# Side-chain changes in a nanobody against a bacterial MaoC-like protein

The target was a bacterial MaoC-like domain-containing protein.

Target sequence: MAKYYEDFQVGQEWTSPGRTITEADVTAFAMLSGDWDEIHTNEEFSKQESAYKTRIAHGMLGLSLVEGLKKRIPAFADARYIASLEWNWKFTGPILIGDTVHVKFSITKMRESKSRSDRGIIWEGGHMINQRGEVVQEGEHSLMIWRRPK

Starting nanobody, numbered sequentially along the chain: QVQLQESGGGLVQPGGSLRLSCAASGFDFSQFSMGWVRQAPGEGREWVSAIFSQGAIAYYADSVKGRFTIARDNVKNTLYLLMDSLKSDDTAVYYCARLTFLNLKSLEYVDYWGQGTQVTVSS

The predicted pose of the binder on its target:
């Protein structure tokens, strides 16, 4: 069922399903993005040169998965977004191959458009959390969303 | 209407323990992150601890790590703070807070406050 601006409440929280990050995911992201940096792709280099002593996933792969995991939540999958506006996002820890992550979402702020009566703006807060309870990425994503039609 | 009522404060000796409770009503407690914030005499409000709406994942200010435990009971709509090894620095009014976003670096994401309960650690 379609969800509109009026269907969200500031402070309400949701939890996504878990998602295990695999070597195949990291390779696929490197192929898609062109980011073949050795810290993501070369285990022997990473053992020697990285503080994490193994390959880590791209930070941007993590952020892309935030959107994917959001769509696994019916309220967000059914939301009638117009446009993504801004990400304010921090990469606070590594994602290792084999980690399982999930995201806790909330609505941190909402505002009706003063110039256009058919839409509003929502700010969605997020924390990406691994299987150890550590926040590895976090921030806010603002989006324009339709208001309910007459 | 959102209501948050703290209880369990009091006078305790250094090294002692207390359990604070916050009874929540007027909203779906199980859908919101919650936290504890304290205010010492003459000081601003500072974060103590916060917990997501589901599960046991929680965070603590450095000054209370290892001594305090936040917990919630989504059946009873109650938030707890278990305080052990209390010090005189812990003397403050403790507030229950409902959060729009869990962030121990800012109070801007608190949308409702309780009335507070006084904790006094007397040496």

All structures and binding outcomes described here were predicted computationally rather than measured.

## Trial 1: Phe101Ser

Predicted binding deteriorated sharply after the Phe101Ser change in CDR3. In the starting design, Phe101 lay against target Thr108, Gly125, Gly126 and His127, whereas the variant could not be placed reliably. The glycines probably leave room for a broad ring that serine is too small to replace. The starting design remained the parent.

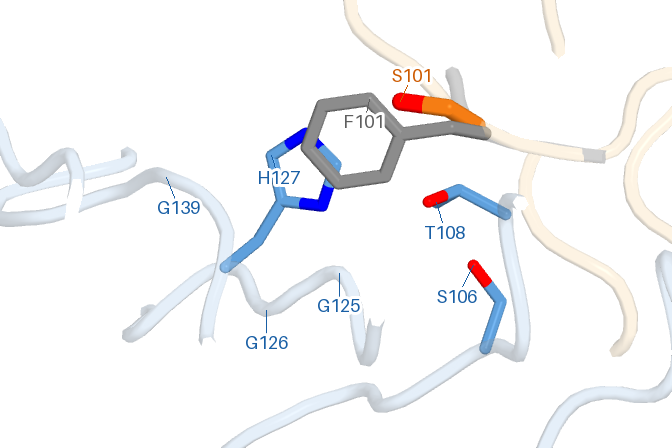
Phe101Ser overlaid on the parent pose near target Thr108, Gly125, Gly126 and His127, with the old side chain gray, the new one orange and target residues blue. Dashes in these pictures mark polar contacts in a single prediction; only those that persist from model to model count as bonds in the text.

## Trial 2: Leu99Tyr and Tyr109Arg

Together, the CDR3 changes Leu99Tyr and Tyr109Arg greatly weakened modelled binding relative to the parent. Leu99 had only grazed target Gly11, while Tyr109 had contacted target Thr108 and hydrogen-bonded to Glu140. No dependable complex emerged, and the effects of the two changes could not be separated. Neither was kept.

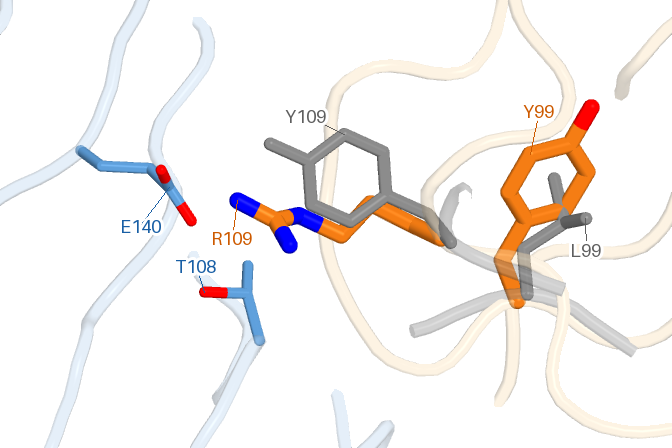
Leu99Tyr and Tyr109Arg overlaid on the parent pose, with target Thr108 and Glu140.

## Trial 3: Thr100Arg

The Thr100Arg change in CDR3 was predicted to help. Arginine preserved threonine's packing against target Val10 and its backbone hydrogen bond to target Ser106. It exchanged packing on target Gly11 and Thr108 for a hydrogen bond to the Thr108 backbone, plausibly owing to its longer reach. Although binder Tyr109 lost its packing on target Thr108 and its bond to Glu140, this variant became the parent.

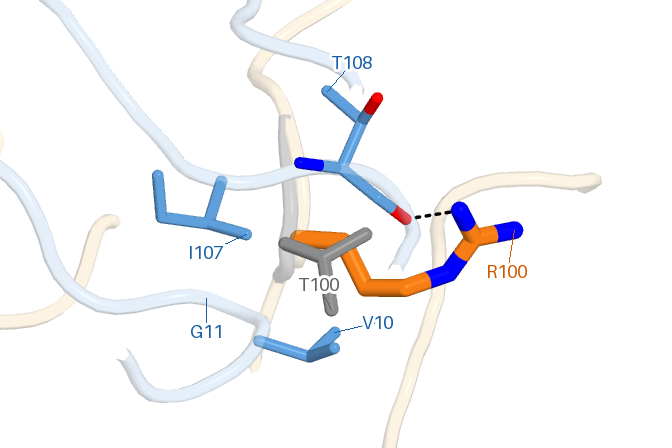
Thr100Arg beside target Val10, Gly11, Ile107 and Thr108.

## Trial 4: Tyr109Lys

The computed effect of Tyr109Lys in CDR3 was a large reduction in binding. Tyr109 now only brushed target Thr108 and Glu140, yet its replacement left the binding mode uncertain. Such marginal contacts did not explain the size of the loss. Tyrosine was retained.

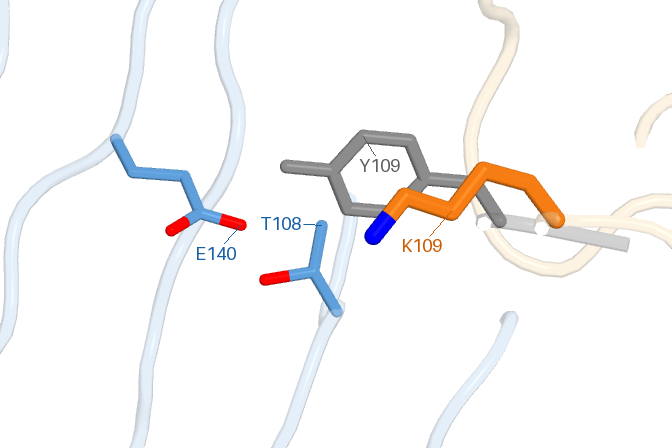
Tyr109Lys near target Thr108 and Glu140.

## Trial 5: Ser33Thr and Tyr59Met

The variant carrying Ser33Thr in CDR1 and Tyr59Met in CDR2 was predicted to bind far less readily than the parent. Ser33 had hydrogen-bonded to target Glu13, and Tyr59 had bonded to the backbone of target Gly133 while resting against Val135. The variant gave no trustworthy complex and was discarded. Threonine's extra methyl group, methionine's lack of a ring and hydroxyl, or both could have been responsible.

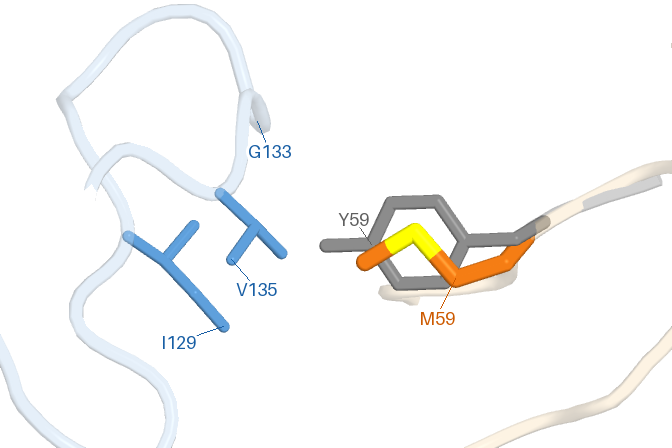
Tyr59Met beside target Ile129, Gly133 and Val135.

## Trial 6: Arg100Lys and Phe101Tyr

For Arg100Lys with Phe101Tyr, both in CDR3, the prediction was an increase in binding. Lys100 kept the contacts with target Val10 and Ser106 and packed against Thr108 instead of bonding to its backbone. Tyr101 preserved the ring's packing and added hydrogen bonds to the backbone of target Gly126 and Gly139. Its hydroxyl offered a plausible explanation, although neither change was tested alone. Both were carried forward.

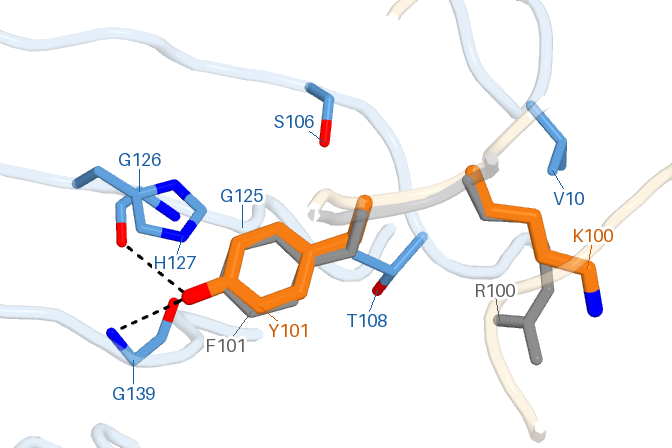
Arg100Lys and Phe101Tyr with target Val10, Ser106, Thr108, Gly126, His127 and Gly139.

## Trial 7: Ser33Val

Modelled binding deteriorated severely after Ser33Val in CDR1. Serine had hydrogen-bonded to target Glu13, and the valine variant had no well-defined placement. Valine cannot donate that bond, and its branched, nonpolar side chain probably made a poor neighbour for the carboxylate. Ser33 was kept.

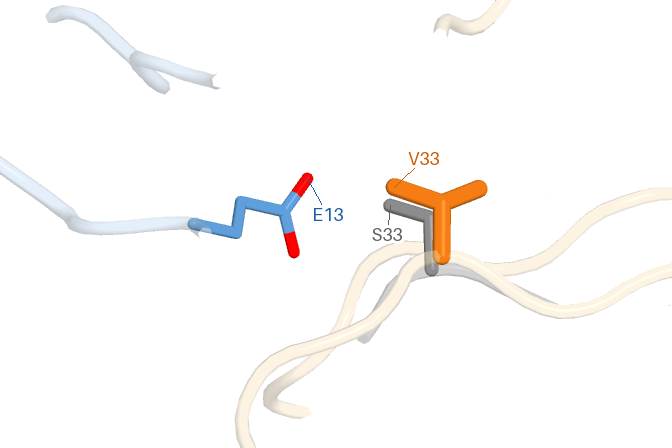
Ser33Val beside target Glu13.

## Trial 8: Tyr59Val and Arg98Asn

Combining Tyr59Val in CDR2 with Arg98Asn in CDR3 greatly weakened predicted binding. Tyr59 had engaged target Gly133 and Val135, whereas Arg98 had scarcely reached target Gln9 and Val10. The variant could not be positioned with confidence and was dropped. Loss of the tyrosine's reach and hydroxyl may have mattered, but a structural role for Arg98 could not be excluded.

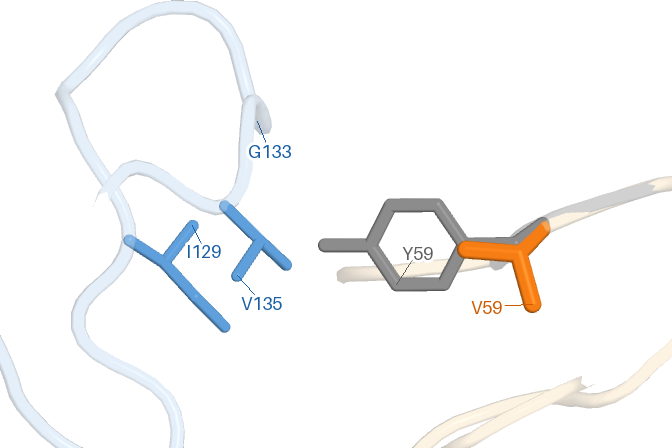
Tyr59Val overlaid on the parent pose, with target Ile129, Gly133 and Val135.

## Trial 9: Ala56Asp

The Ala56Asp change in CDR2 helped computed binding. Alanine had made no consistent contact, while aspartate formed a salt bridge with target Lys104. Nearby, binder Gln54 gained packing and a hydrogen bond with target Thr15, and its side chain took over from its backbone in bonding to Lys104. Pairing the lysine with an opposite charge probably underlay the gain. This variant became the parent.

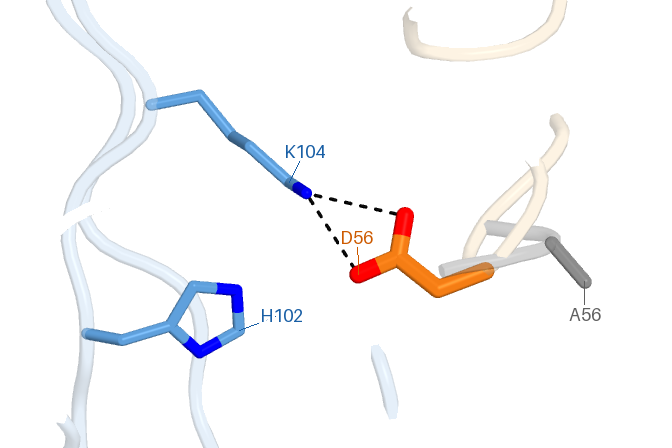
Ala56Asp near target His102 and Lys104.

## Trial 10: Leu99Tyr

Judged against the parent, the effect of Leu99Tyr alone was a large reduction in predicted binding. Either side chain at this CDR3 position merely skimmed target Gly11, but contacts shifted elsewhere. Binder Ser33 gained a backbone hydrogen bond to target Glu13, and binder Leu102 settled against target Glu13 and Lys104. In CDR2, Phe52 lost its packing on target His127, Gln54 its bond to target Lys104, and Tyr59 its bond to target Gly133. The bulkier residue may have altered how the loops sat, and could also have contributed to the loss in trial 2. Leucine was retained.

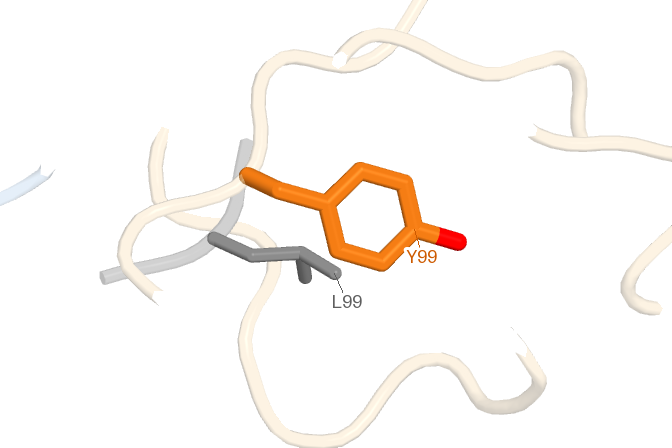
Close-up of Leu99Tyr, with no target residue near enough to be drawn.

## Trial 11: Phe32Ile

The Phe32Ile variant was predicted to bind less readily than the parent. In CDR1, Phe32 had covered target Gly11 and Gln12, but isoleucine reached only Gly11, and binder Gln54 no longer packed against target Thr15. A flat ring probably spanned this stretch of strand better than a smaller, branched side chain. The change was not kept.

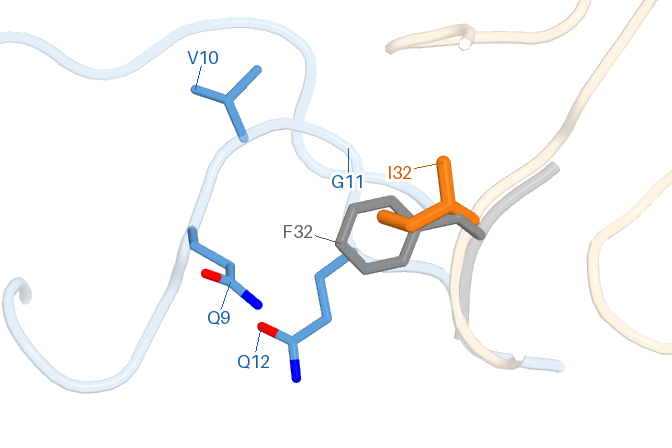
Phe32Ile beside target Gln9, Val10, Gly11 and Gln12.

## Trial 12: Phe52Ile and Asp56Arg

For the CDR2 pair Phe52Ile and Asp56Arg, the computed result was a steep decrease in binding. Phe52 had lain across target Glu13, Lys104, His127 and Ile129, and Asp56 had paired with target Lys104. No convincing complex was obtained, and the parent stood. Removing the ring and placing a positive charge near the lysine were both plausible causes.

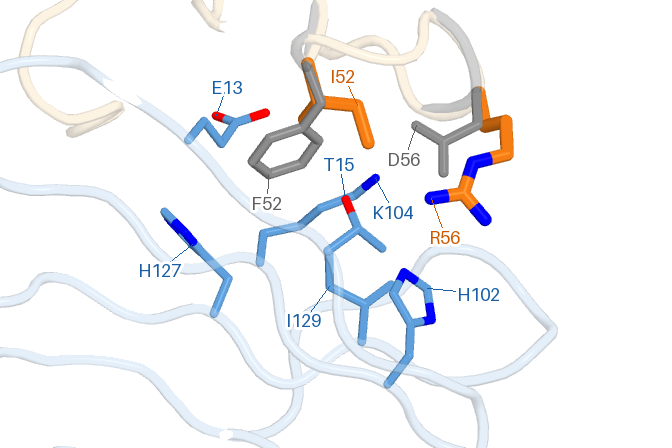
Phe52Ile and Asp56Arg overlaid on the parent pose, with target Glu13, Lys104, His127 and Ile129.

## Trial 13: Gln31Asn

Predicted binding remained comparable after Gln31Asn in CDR1. The shorter asparagine gave up glutamine's packing and hydrogen bond with target Gln12 but preserved the backbone-to-backbone bond with target Glu13. The side-chain contacts therefore appeared to contribute little. The parent kept Gln31.

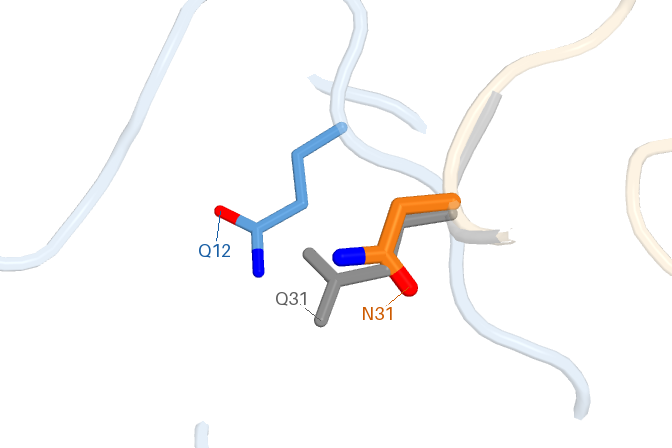
Gln31Asn beside target Gln12.

## Trial 14: Leu102Asp

Leu102Asp in CDR3 left modelled binding far weaker than the parent's. Leu102 had bonded to target His127 through its backbone, which aspartate could in principle also do, yet the variant lacked a reliable binding mode. That contact did not explain the loss, though a negative charge near target Glu13 may have been unfavorable. The change was discarded.

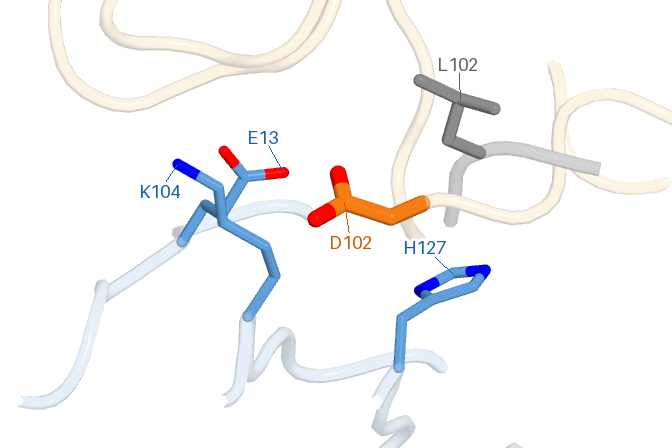
Leu102Asp overlaid on the parent pose, with target Glu13, Lys104 and His127.

## Trial 15: Phe52His

The Phe52His change in CDR2 was predicted to hurt. Histidine still packed against target Glu13, Lys104 and His127 and added a hydrogen bond to Glu13. However, contact with target Ile129 disappeared, as did the bond from binder Tyr59 to target Gly133. The new polar interaction apparently did not compensate for a smaller, less hydrophobic ring. Phe52 was retained.

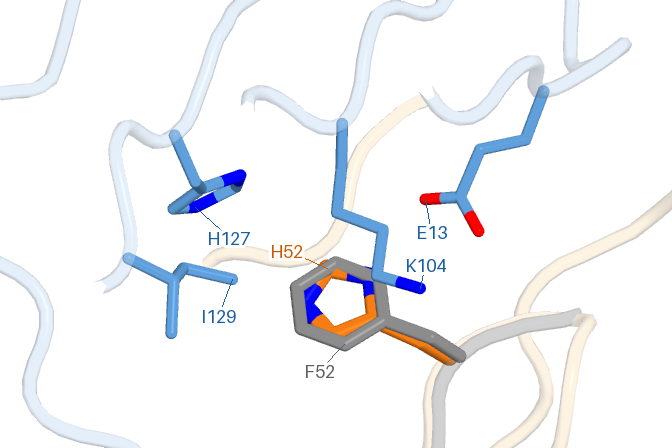
Phe52His with target Glu13, Lys104, His127 and Ile129.

## Thr100Lys, Phe101Tyr and Ala56Asp combined

The best design was the variant from trial 9, which differed from the start by Ala56Asp, Thr100Lys and Phe101Tyr. It was predicted to bind far better than the starting nanobody, and its interface was modelled with confidence.

Final sequence: QVQLQESGGGLVQPGGSLRLSCAASGFDFSQFSMGWVRQAPGEGREWVSAIFSQGDIAYYADSVKGRFTIARDNVKNTLYLLMDSLKSDDTAVYYCARLKYLNLKSLEYVDYWGQGTQVTVSS

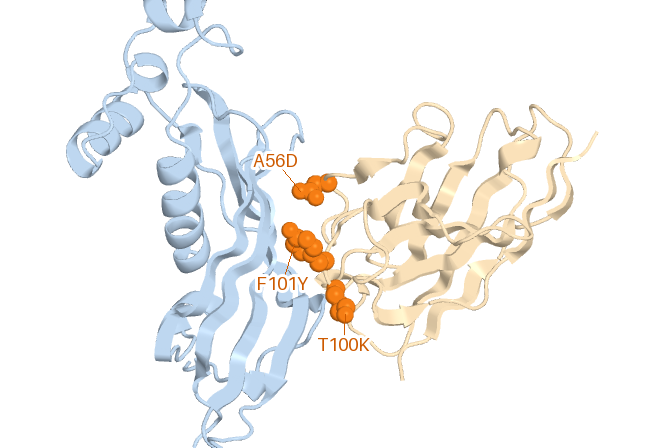
The final complex, with the target pale blue, the binder pale orange and the side chains introduced by Ala56Asp, Thr100Lys and Phe101Tyr as orange spheres.

## What the predictions favored

On this largely strand-built surface, the predictions favored aromatic binder residues: Tyr101 over target Gly125, Gly126 and His127; Phe52 across target Glu13, Lys104, His127 and Ile129; and Phe32 against target Gly11 and Gln12. Around these rings, they favored a small hydroxyl at binder position 33 for target Glu13, an acid at 56 for target Lys104, and a long, basic side chain at 100 beside target Val10. Binder Ser53, Gln54 and Tyr59 supplied further hydrogen bonds, although none was changed in isolation. Position 31, which bonded through its backbone, accepted either glutamine or asparagine.

The predictions argued against smaller side chains at binder positions 32, 52 and 101, and against valine at 33. They also disfavored tyrosine at 99, aspartate at 102 and lysine at 109, so a side chain with little direct target contact was not necessarily free to vary.